Q: How does an antibody grip a surface that puts acidic helical side chains beside loops rich in glycine, proline and aromatic rings? The target is the arsenical resistance operon repressor ArsD from Syntrophothermus.

Target: MADEKVLVEVFDGKAVAIGCGCSAPCGSDEGCGADISWKEATEKLACDLSRTYGEKVEVKYVDTREKGIKAYPMIQRLAEVGYPFPIISIGGKPRLAGAIDVEQIQSMLDEVLSA

Starting antibody Fv: VH: DVQLQESGPSLVKPSQTLSLTCSVTGDSLDGDGWSWIRKFPGNRLEYMGYVFSSGRARYNPSLKSRISITRDTSKNQYYLDLNSVTTEDTATYYCANLWLGYWGQGTLVTVSA VL: DIVLTQSPATLSVTPGNSVSLSCRASQSVQQVLHWYQQKSHESPRLLIKYAAVRVSGIPSRFRGRGRGTRFRLSINSVETEDFGMYFCQQLLSHPYTFGGGTKLEIK

Predicted starting complex, target first:
């Protein structure tokens, strides 16, 4: 079977020190960042996409901190210019950053899968 | 080099449907983020909704019963229909791609008897 | 809906001085916040995306920072072409709401 699954990769990593959304000094984690488990959010995404697309789509969580960001040069470049994690790749190409929006991901998948 | 251009009537009577067209050049509508935004007198911006590349749309809940956003990829155009307008719908209407940062020049639509 | 509150409503500045504009969200938008400039009789122009990523062609005197609920746009050494309206917008949670704007005007 020449079927290929479309791969959705959710890259997680260390936030670049660009600034803080609260009054706290830069470099402080207190009260500034969102405490979202992107691994857990990716697991939920995987369930949601499996319900819609079955075996046509595979979802993978990638913690760039494990191998180091240099193992992922395209992701490294985006993070260095300030794109926030998570960075989401669809079909090997980074497409989204900063949040997991299931409806937006589904729209992109529908486009890719419409062949 | 992407350009967006709004077109449609500048005057609409209350209770009618406001219909606008956005013509896109320099890119195709098979990307995401093709949106309608309006600016009221007094400089308040309101996000109205957008259409996905799939043809699905998302709408601001404040407009959900009155708004429709559709597209025609063969013409590289997308459309706004706003039903049952009142004078409170008087605004400058913009088509835009919010993720890419492209905006049209805007078109003033006045709703008046 | 996430409410974005911009302050001050009007900011008067002499060209050459630096300013900082504030945008506060009613709940966390993480870093998914964009800044726009709108001059009289023009469409909005995207300056900063994702709180801090300057759009290509935007001068380096524009700098964004912030995360969560508090965001700032700094303009170092304001130039005469910088006067106009500035808006923040969040794109984390639909509907993608705008702030009420800050008018930057000559002192």
């Amino acid at each position: 079977m020449a079927d290929e699954k479309v791969l959705v990769e959710v890259f997680d990593g260390k936030a670049v020190a660009i600034g803080c959304g609260c009054s706290a000094p830069c470099g402080s984690d207190e009260g500034c960042g969102a405490d979202i488990s992107w691994k857990e959010a990716t697991e939920k995404l995987a369930c949601d996409l499996s319900r819609t697309y079955g075996e046509k789509v595979e979802v993978k969580y990638v913690d760039t901190r494990e191998k180091g960001i240099k193992a992922y040069p395209m992701i490294q470049r985006l993070a260095e210019v300030g794109y926030p994690f998570p960075i989401i790749s669809i079909g090997g190409k980074p497409r989204l950053a900063g949040a997991i929006d299931v409806e937006q991901i589904q729209s992109m998948l529908d486009e890719v899968l419409s062949a | 080099d992407v350009q967006l251009q709004e077109s449609g009537p500048s005057l609409v009577k209350p209770s009618q449907t406001l219909s606008l067209t956005c013509s896109v050049t320099g890119d195709s509508l098979d990307g995401d983020g093709w949106s309608w935004i309006r600016k009221f007198p007094g400089n308040r911006l309101e996000y109205m909704g957008y259409v996905f590349s799939s043809g699905r749309a998302r709408y601001n809940p404040s407009l959900k019963s009155r708004i429709s956003i559709t597209r025609d990829t063969s013409k590289n155009q997308y459309y706004l229909d706003l039903n049952s307008v009142t004078t409170e719908d008087t605004a400058t209407y913009y088509c835009a791609n919010l993720w890419l940062g492209y905006w049209g020049q805007g078109t003033l639509v006045t709703v008046s008897a | 809906d996430i409410v974005l509150t911009q302050s001050p409503a009007t900011l008067s500045v002499t060209p050459g001085n630096s300013v900082s504009l504030s945008c506060r969200a009613s709940q966390s938008v993480q870093q998914v916040l964009h800044w726009y400039q709108q001059k009289s009789h023009e469409s909005p122009r995207l300056l900063i995306k994702y709180a801090a990523v300057r759009v290509s062609g935007i001068p380096s005197r524009f700098r964004g920072r912030g995360r969560g609920t508090r965001f700032r746009l700094s303009i170092n050494s304001v130039e005469t072409e910088d006067f106009g309206m500035y808006f923040c917008q969040q794109l984390l949670s639909h509907p993608y709401t705008f702030g009420g704007g800050t008018k930057l005007e000559i002192k």

A: Charged groups need polar partners, while nonpolar patches need a close fit. All structures and outcomes here are a model's predictions, not measurements. Numbering is sequential along each chain, and each mutant is compared with the reference, the best design so far.

Q: What does heavy-chain D30N + light-chain Y50L do?

A: D30 grazes target E111, while Y50, in CDR-L2, rests against target Y83, P84 and A97. Computed binding goes down sharply, with no reliable pose. Losing the ring may matter, but the two mutations cannot be separated.

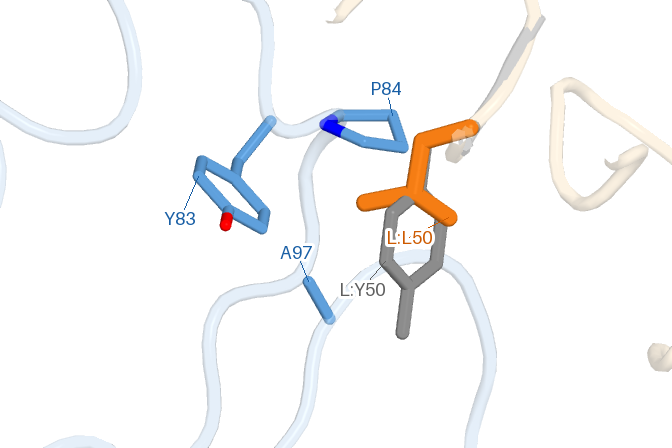
Light-chain Y50L laid onto the reference pose near target Y83, P84 and A97, with the old side chain gray, the new orange and the target blue. In every panel, a dashed line is a polar contact in that particular model; the text follows the consensus of the predictions, so the two can differ.

Q: And light-chain Y50W alone?

A: It puts a larger ring where tyrosine meets those three residues. The predicted effect is strongly negative, and the placement becomes uncertain. Aromatic character is apparently not enough; tyrosine's size or hydroxyl may matter.

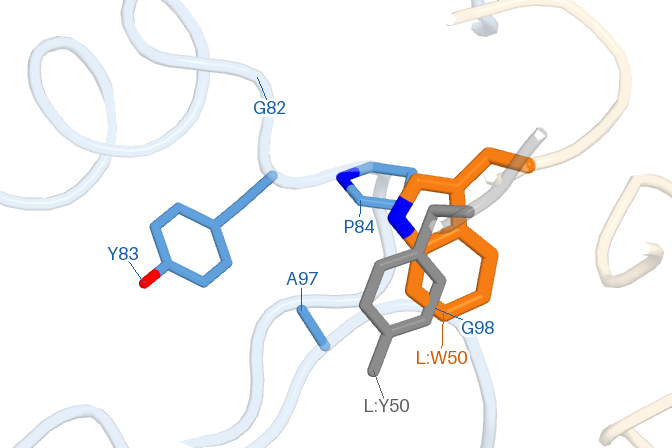
Light-chain Y50W near target Y83, P84 and A97.

Q: What about light-chain Y50T + A52K?

A: Besides Y50's patch, this involves A52's contact with target I18. The modelled interface deteriorates. In a different pose, T50 reaches only target P84, and K52 forms a salt bridge with target D35, which seemingly fails to compensate.

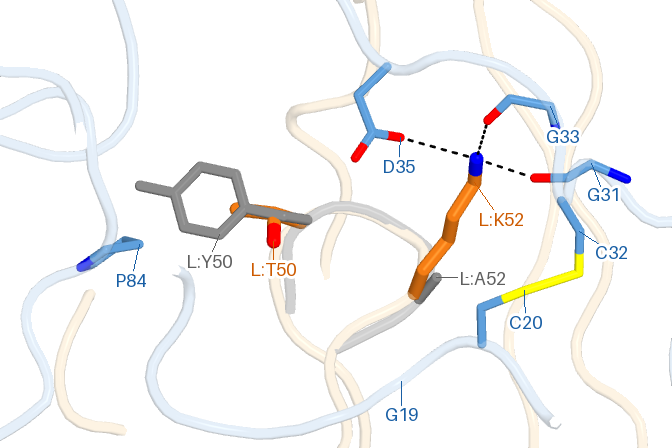
Light-chain Y50T + A52K near target D35 and P84, with the old binder laid onto the new pose.

Q: How does heavy-chain R56W fare?

A: This CDR-H2 arginine skims target E103, Q106, S107 and D110. Computed binding hardly moves. The antibody sits differently, with tryptophan against target S107 and M108, perhaps trading weak polar contacts for comparable packing.

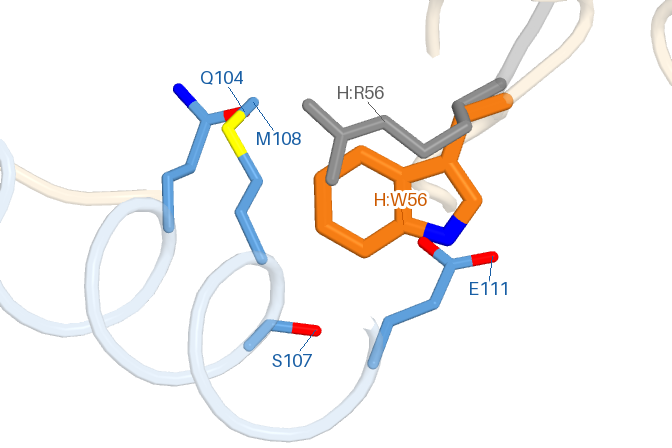
Heavy-chain R56W near target S107 and M108, with the old binder laid onto the new pose.

Q: Take heavy-chain R56N + light-chain K49L.

A: R56 has those faint contacts, and framework K49 touches and hydrogen-bonds to target Y83. The mutant is less likely to bind, by the model, and has no dependable pose. Leucine cannot make that bond, a plausible but unisolated cause.

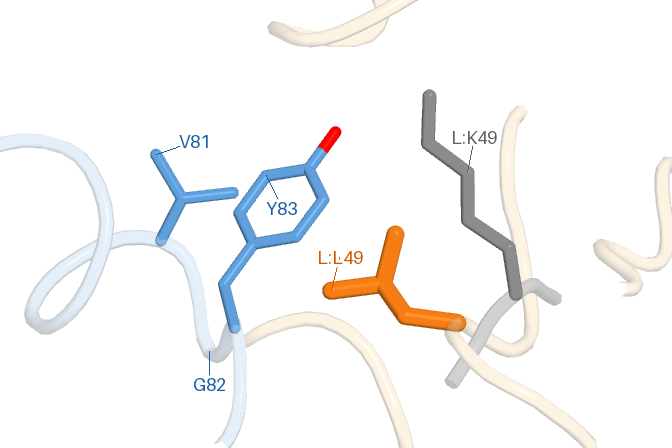
Light-chain K49L near target V81, G82 and Y83.

Q: What happens with heavy-chain G33R + F52L?

A: G33 has no stable contact; F52 lies against target Q104 and S107. The pair is predicted to be harmful. R33 reaches Q104 and L52 keeps S107, but the pose shifts. Heavy-chain R58 and light-chain Y96 lose their bonds to target D101, and light-chain V53 leaves target Y83, which may explain the cost.

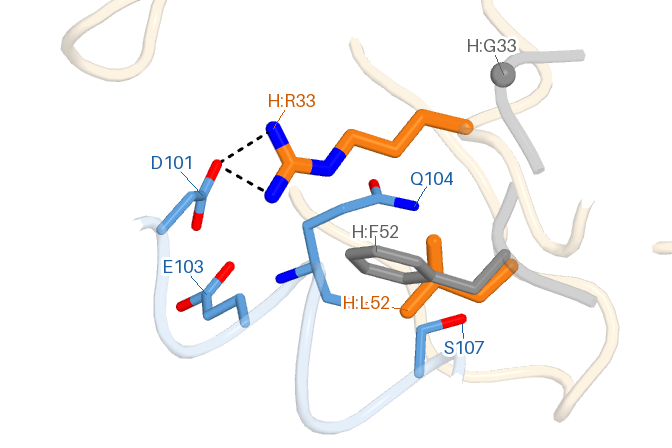
Heavy-chain G33R + F52L near target D101, Q104 and S107.

Q: And light-chain Y50D + V53F?

A: Both meet target Y83, with Y50 also covering P84 and A97, and V53 covering V81 and G82. The modelled interface deteriorates badly, leaving no trustworthy pose. Charge on a largely nonpolar patch, crowding by phenylalanine, or both could be responsible.

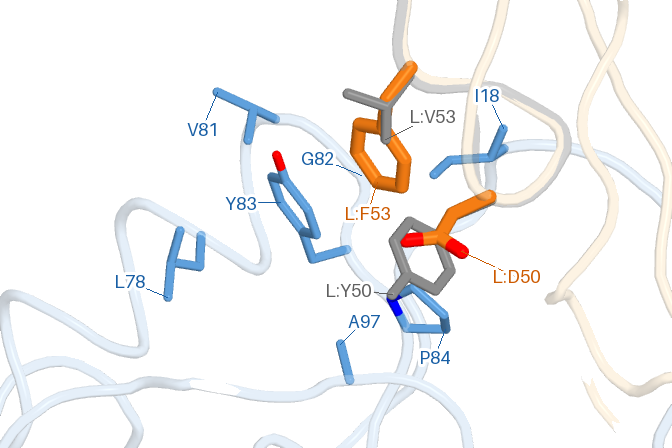
Light-chain Y50D + V53F laid onto the reference pose near target V81, Y83 and P84.

Q: What of heavy-chain F52K + light-chain Q31K?

A: F52 contacts target Q104 and S107, and Q31 contacts target P84. The mutant is far less likely to bind, by the model, and its position is unclear. Neither old contact involves an acid, so the lysines may lack partners.

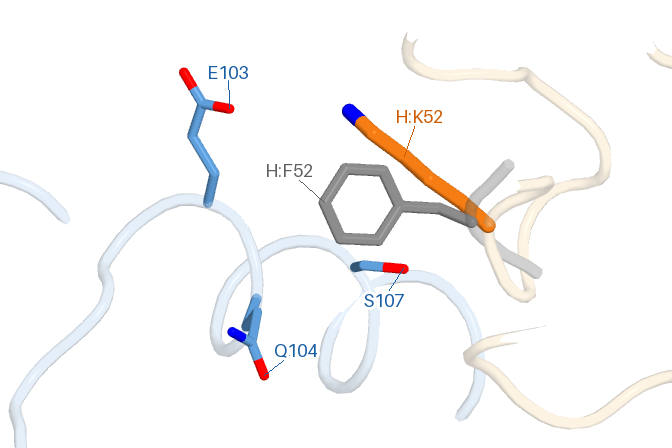
Heavy-chain F52K near target E103, Q104 and S107.

Q: How about heavy-chain S53N + light-chain Q31M?

A: S53 hydrogen-bonds to target E111, while Q31 leans on target P84. The pair is predicted to be harmless, without benefit. Both replacements touch the same partners, though N53 lacks the hydrogen bond. A new one from light-chain R67 to the backbone of target C32 may offset that.

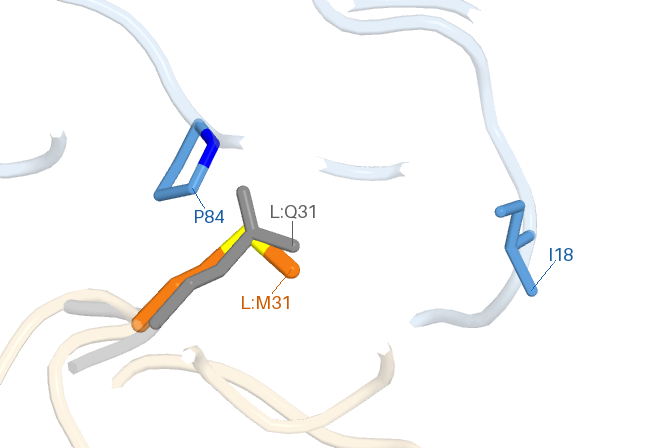
Light-chain Q31M near target I18 and P84.

Q: Consider heavy-chain D32I + light-chain Y50W.

A: D32 brushes target M108, and Y50 covers target Y83, P84 and A97. The predicted effect is strongly negative, with no settled pose. Y50W does this alone, so little can be learned about D32I.

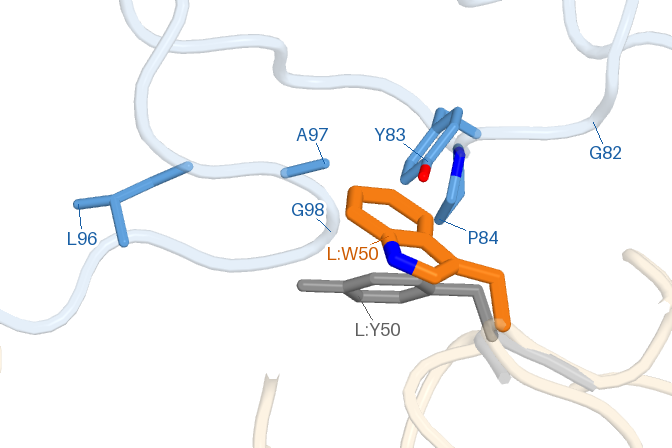
Light-chain Y50W laid onto the reference pose near target Y83, P84 and A97.

Q: What does light-chain S28W do?

A: This CDR-L1 serine has no lasting target contact. Computed binding goes up, and the mutant becomes the reference. Tryptophan only grazes target E30 and G31, but elsewhere light-chain Q30 bonds to target F85's backbone, Q31 meets target I18, and R67 pairs with target D35. The benefit may therefore be indirect, through better seating of the loop.

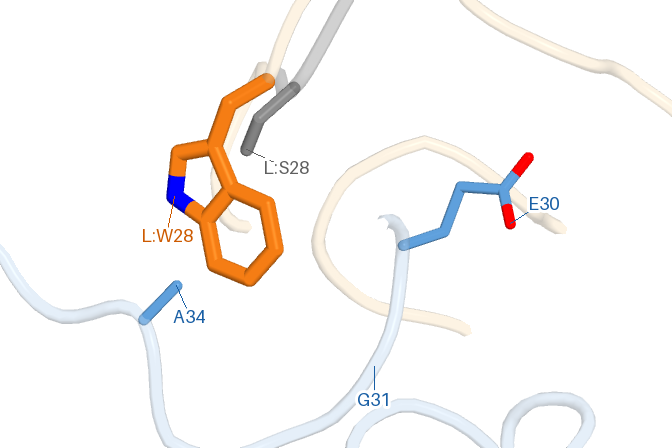
Light-chain S28W near target E30, G31 and A34.

Q: And light-chain V53I + L92F on that background?

A: V53 sits against target V81, G82 and Y83; L92, in CDR-L3, against target A99. The modelled interface improves greatly, and both mutations are carried forward. Their partners stay the same, while heavy-chain F52 gains target M108, heavy-chain R56 settles on target S107, and light-chain W28 reaches target I36. Larger nonpolar side chains probably fit more snugly, though neither earns the credit alone.

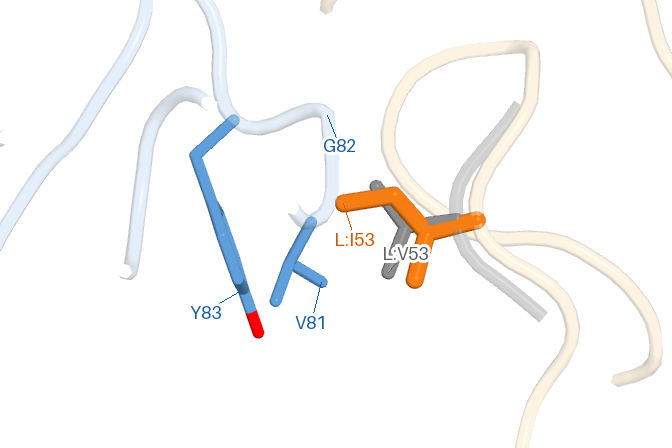
Light-chain V53I near target V81, G82 and Y83.

Q: What about heavy-chain D30E + light-chain Q30K?

A: D30 now just reaches target R95, and Q30 hydrogen-bonds to the backbone of target F85 and G98. Computed binding drops steeply. E30 grazes target R95 and E111. K30 meets target W38 and keeps the F85 bond but not the G98 one, a possible cause. The salt bridge from light-chain R67 to target D35 also disappears.

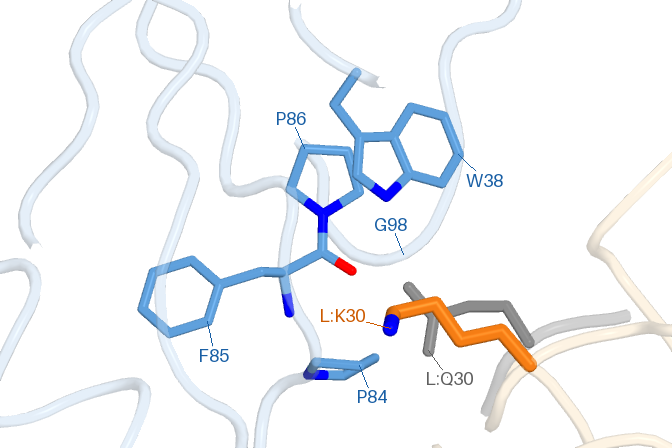
Light-chain Q30K near target W38, F85 and G98.

Q: And light-chain Q30N?

A: It shortens the amide that bonds to target F85 and G98. The predicted effect is positive, making this the reference. Asparagine keeps both backbone bonds and nestles against G98, suggesting a closer fit. R67's salt bridge is lost here too, so it seems dispensable.

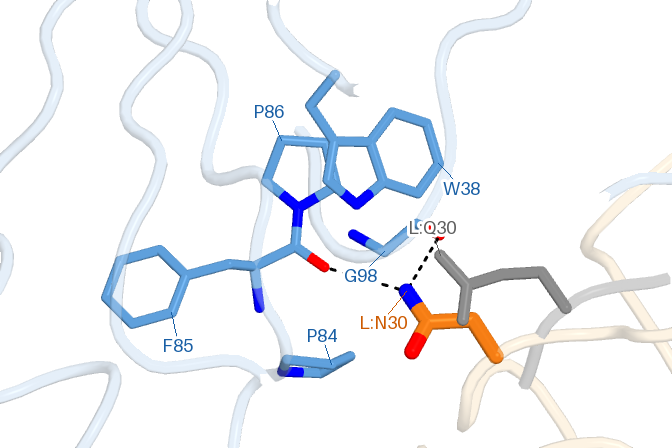
Light-chain Q30N near target F85 and G98.

Q: How does light-chain Y96L fare?

A: Y96 hydrogen-bonds to target D101. The modelled interface holds about level. Leucine makes no stable contact, but heavy-chain F52 and R56 trade packing on target M108, Q106 and S107 for contacts with target E103, including an R56 salt bridge that may compensate.

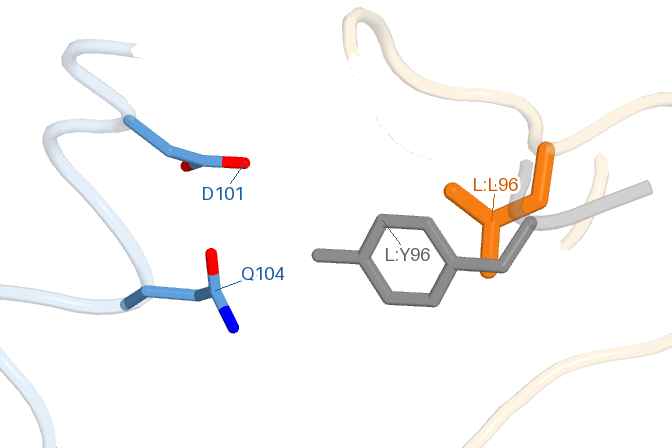
Light-chain Y96L near target D101 and Q104.

Q: What happens with light-chain N30Y?

A: N30 holds the backbone of target F85 and G98. The mutation is predicted to be very harmful. Tyrosine lies against target D35 and W38 instead, and light-chain W28 loses its contact with W38. The ring probably cannot fit where the amide bonds.

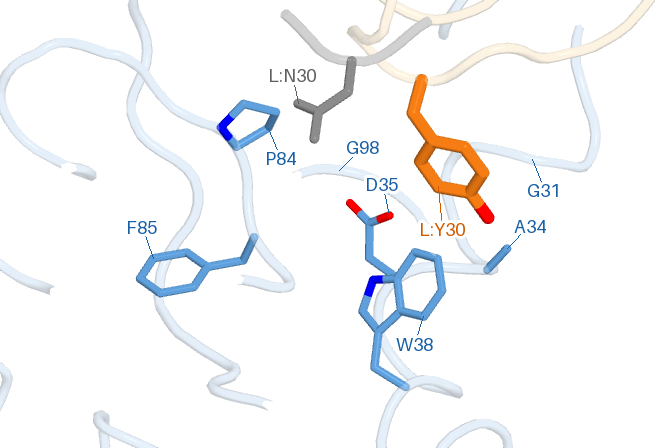
Light-chain N30Y near target D35, W38, F85 and G98.

Q: And heavy-chain D32T?

A: D32 has no steady partner in this reference. The predicted effect is neutral. Threonine finds none either, which may be why. Heavy-chain G31's backbone bonds to target R95 and light-chain R67 regains target D35, without evident benefit.

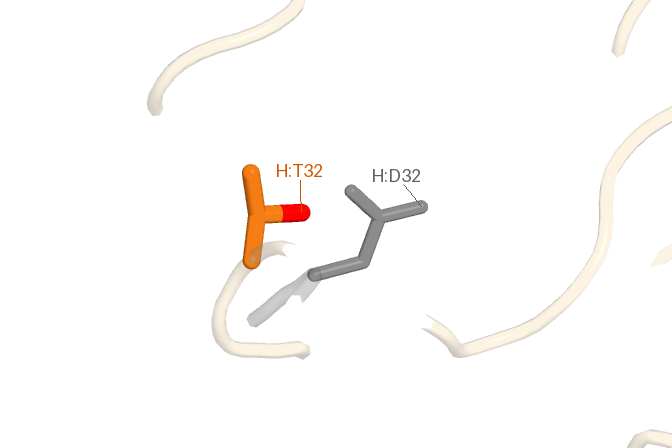
Heavy-chain D32T, with no target residue close enough to draw.

Q: What of heavy-chain S53V + R56A?

A: S53 hydrogen-bonds to target E111; R56 now bonds to target Q106 and S107 and pairs with D110. Computed binding stays about the same. V53 merely touches E111, A56 reaches nothing, and light-chain R67 recovers target D35. The contacts do not readily explain so small a cost.

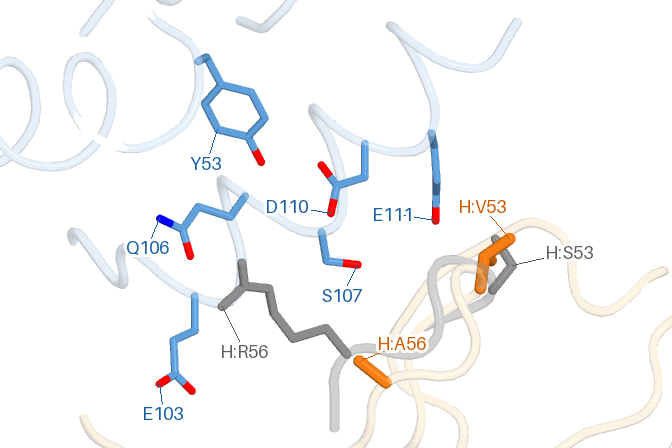
Heavy-chain S53V + R56A near target Q106, S107, D110 and E111.

Q: Which design is best overall?

A: The one with light-chain S28W + Q30N + V53I + L92F. By the model, it is far more likely to bind than the start, and its interface is confidently predicted.

Final design: VH: DVQLQESGPSLVKPSQTLSLTCSVTGDSLDGDGWSWIRKFPGNRLEYMGYVFSSGRARYNPSLKSRISITRDTSKNQYYLDLNSVTTEDTATYYCANLWLGYWGQGTLVTVSA VL: DIVLTQSPATLSVTPGNSVSLSCRASQWVNQVLHWYQQKSHESPRLLIKYAAIRVSGIPSRFRGRGRGTRFRLSINSVETEDFGMYFCQQLFSHPYTFGGGTKLEIK

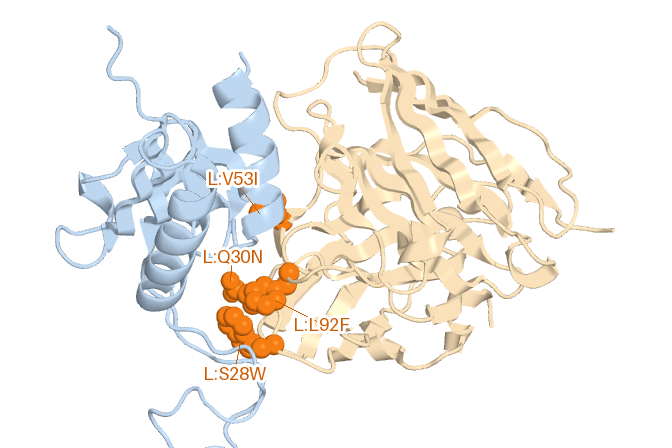
The final complex, with the target pale blue, the binder pale orange and the changed side chains as orange spheres.

Q: So what does this target want from a binder?

A: The predictions favor close-fitting light-chain contacts with its loops. Position 50 prefers tyrosine against target Y83, P84 and A97, and position 30 a short amide for the backbone of target F85 and G98. Tryptophan suits position 28, ending up against target A34 and W38. Isoleucine at 53 and phenylalanine at 92 are favored as a pair, covering target V81 to Y83 and A99.

On the helical side, heavy-chain F52 lies on target S107 and M108, W99 meets target Q104, and R58 pairs with target D101 and E103; W99 and R58 are never varied. Heavy-chain 53 and 56 and light-chain 96 tolerate losing polar bonds. The predictions argue against replacing light-chain Y50 or putting a long or bulky side chain at light-chain 30, and, less firmly because those mutations come in pairs, against replacing heavy-chain F52 or light-chain K49.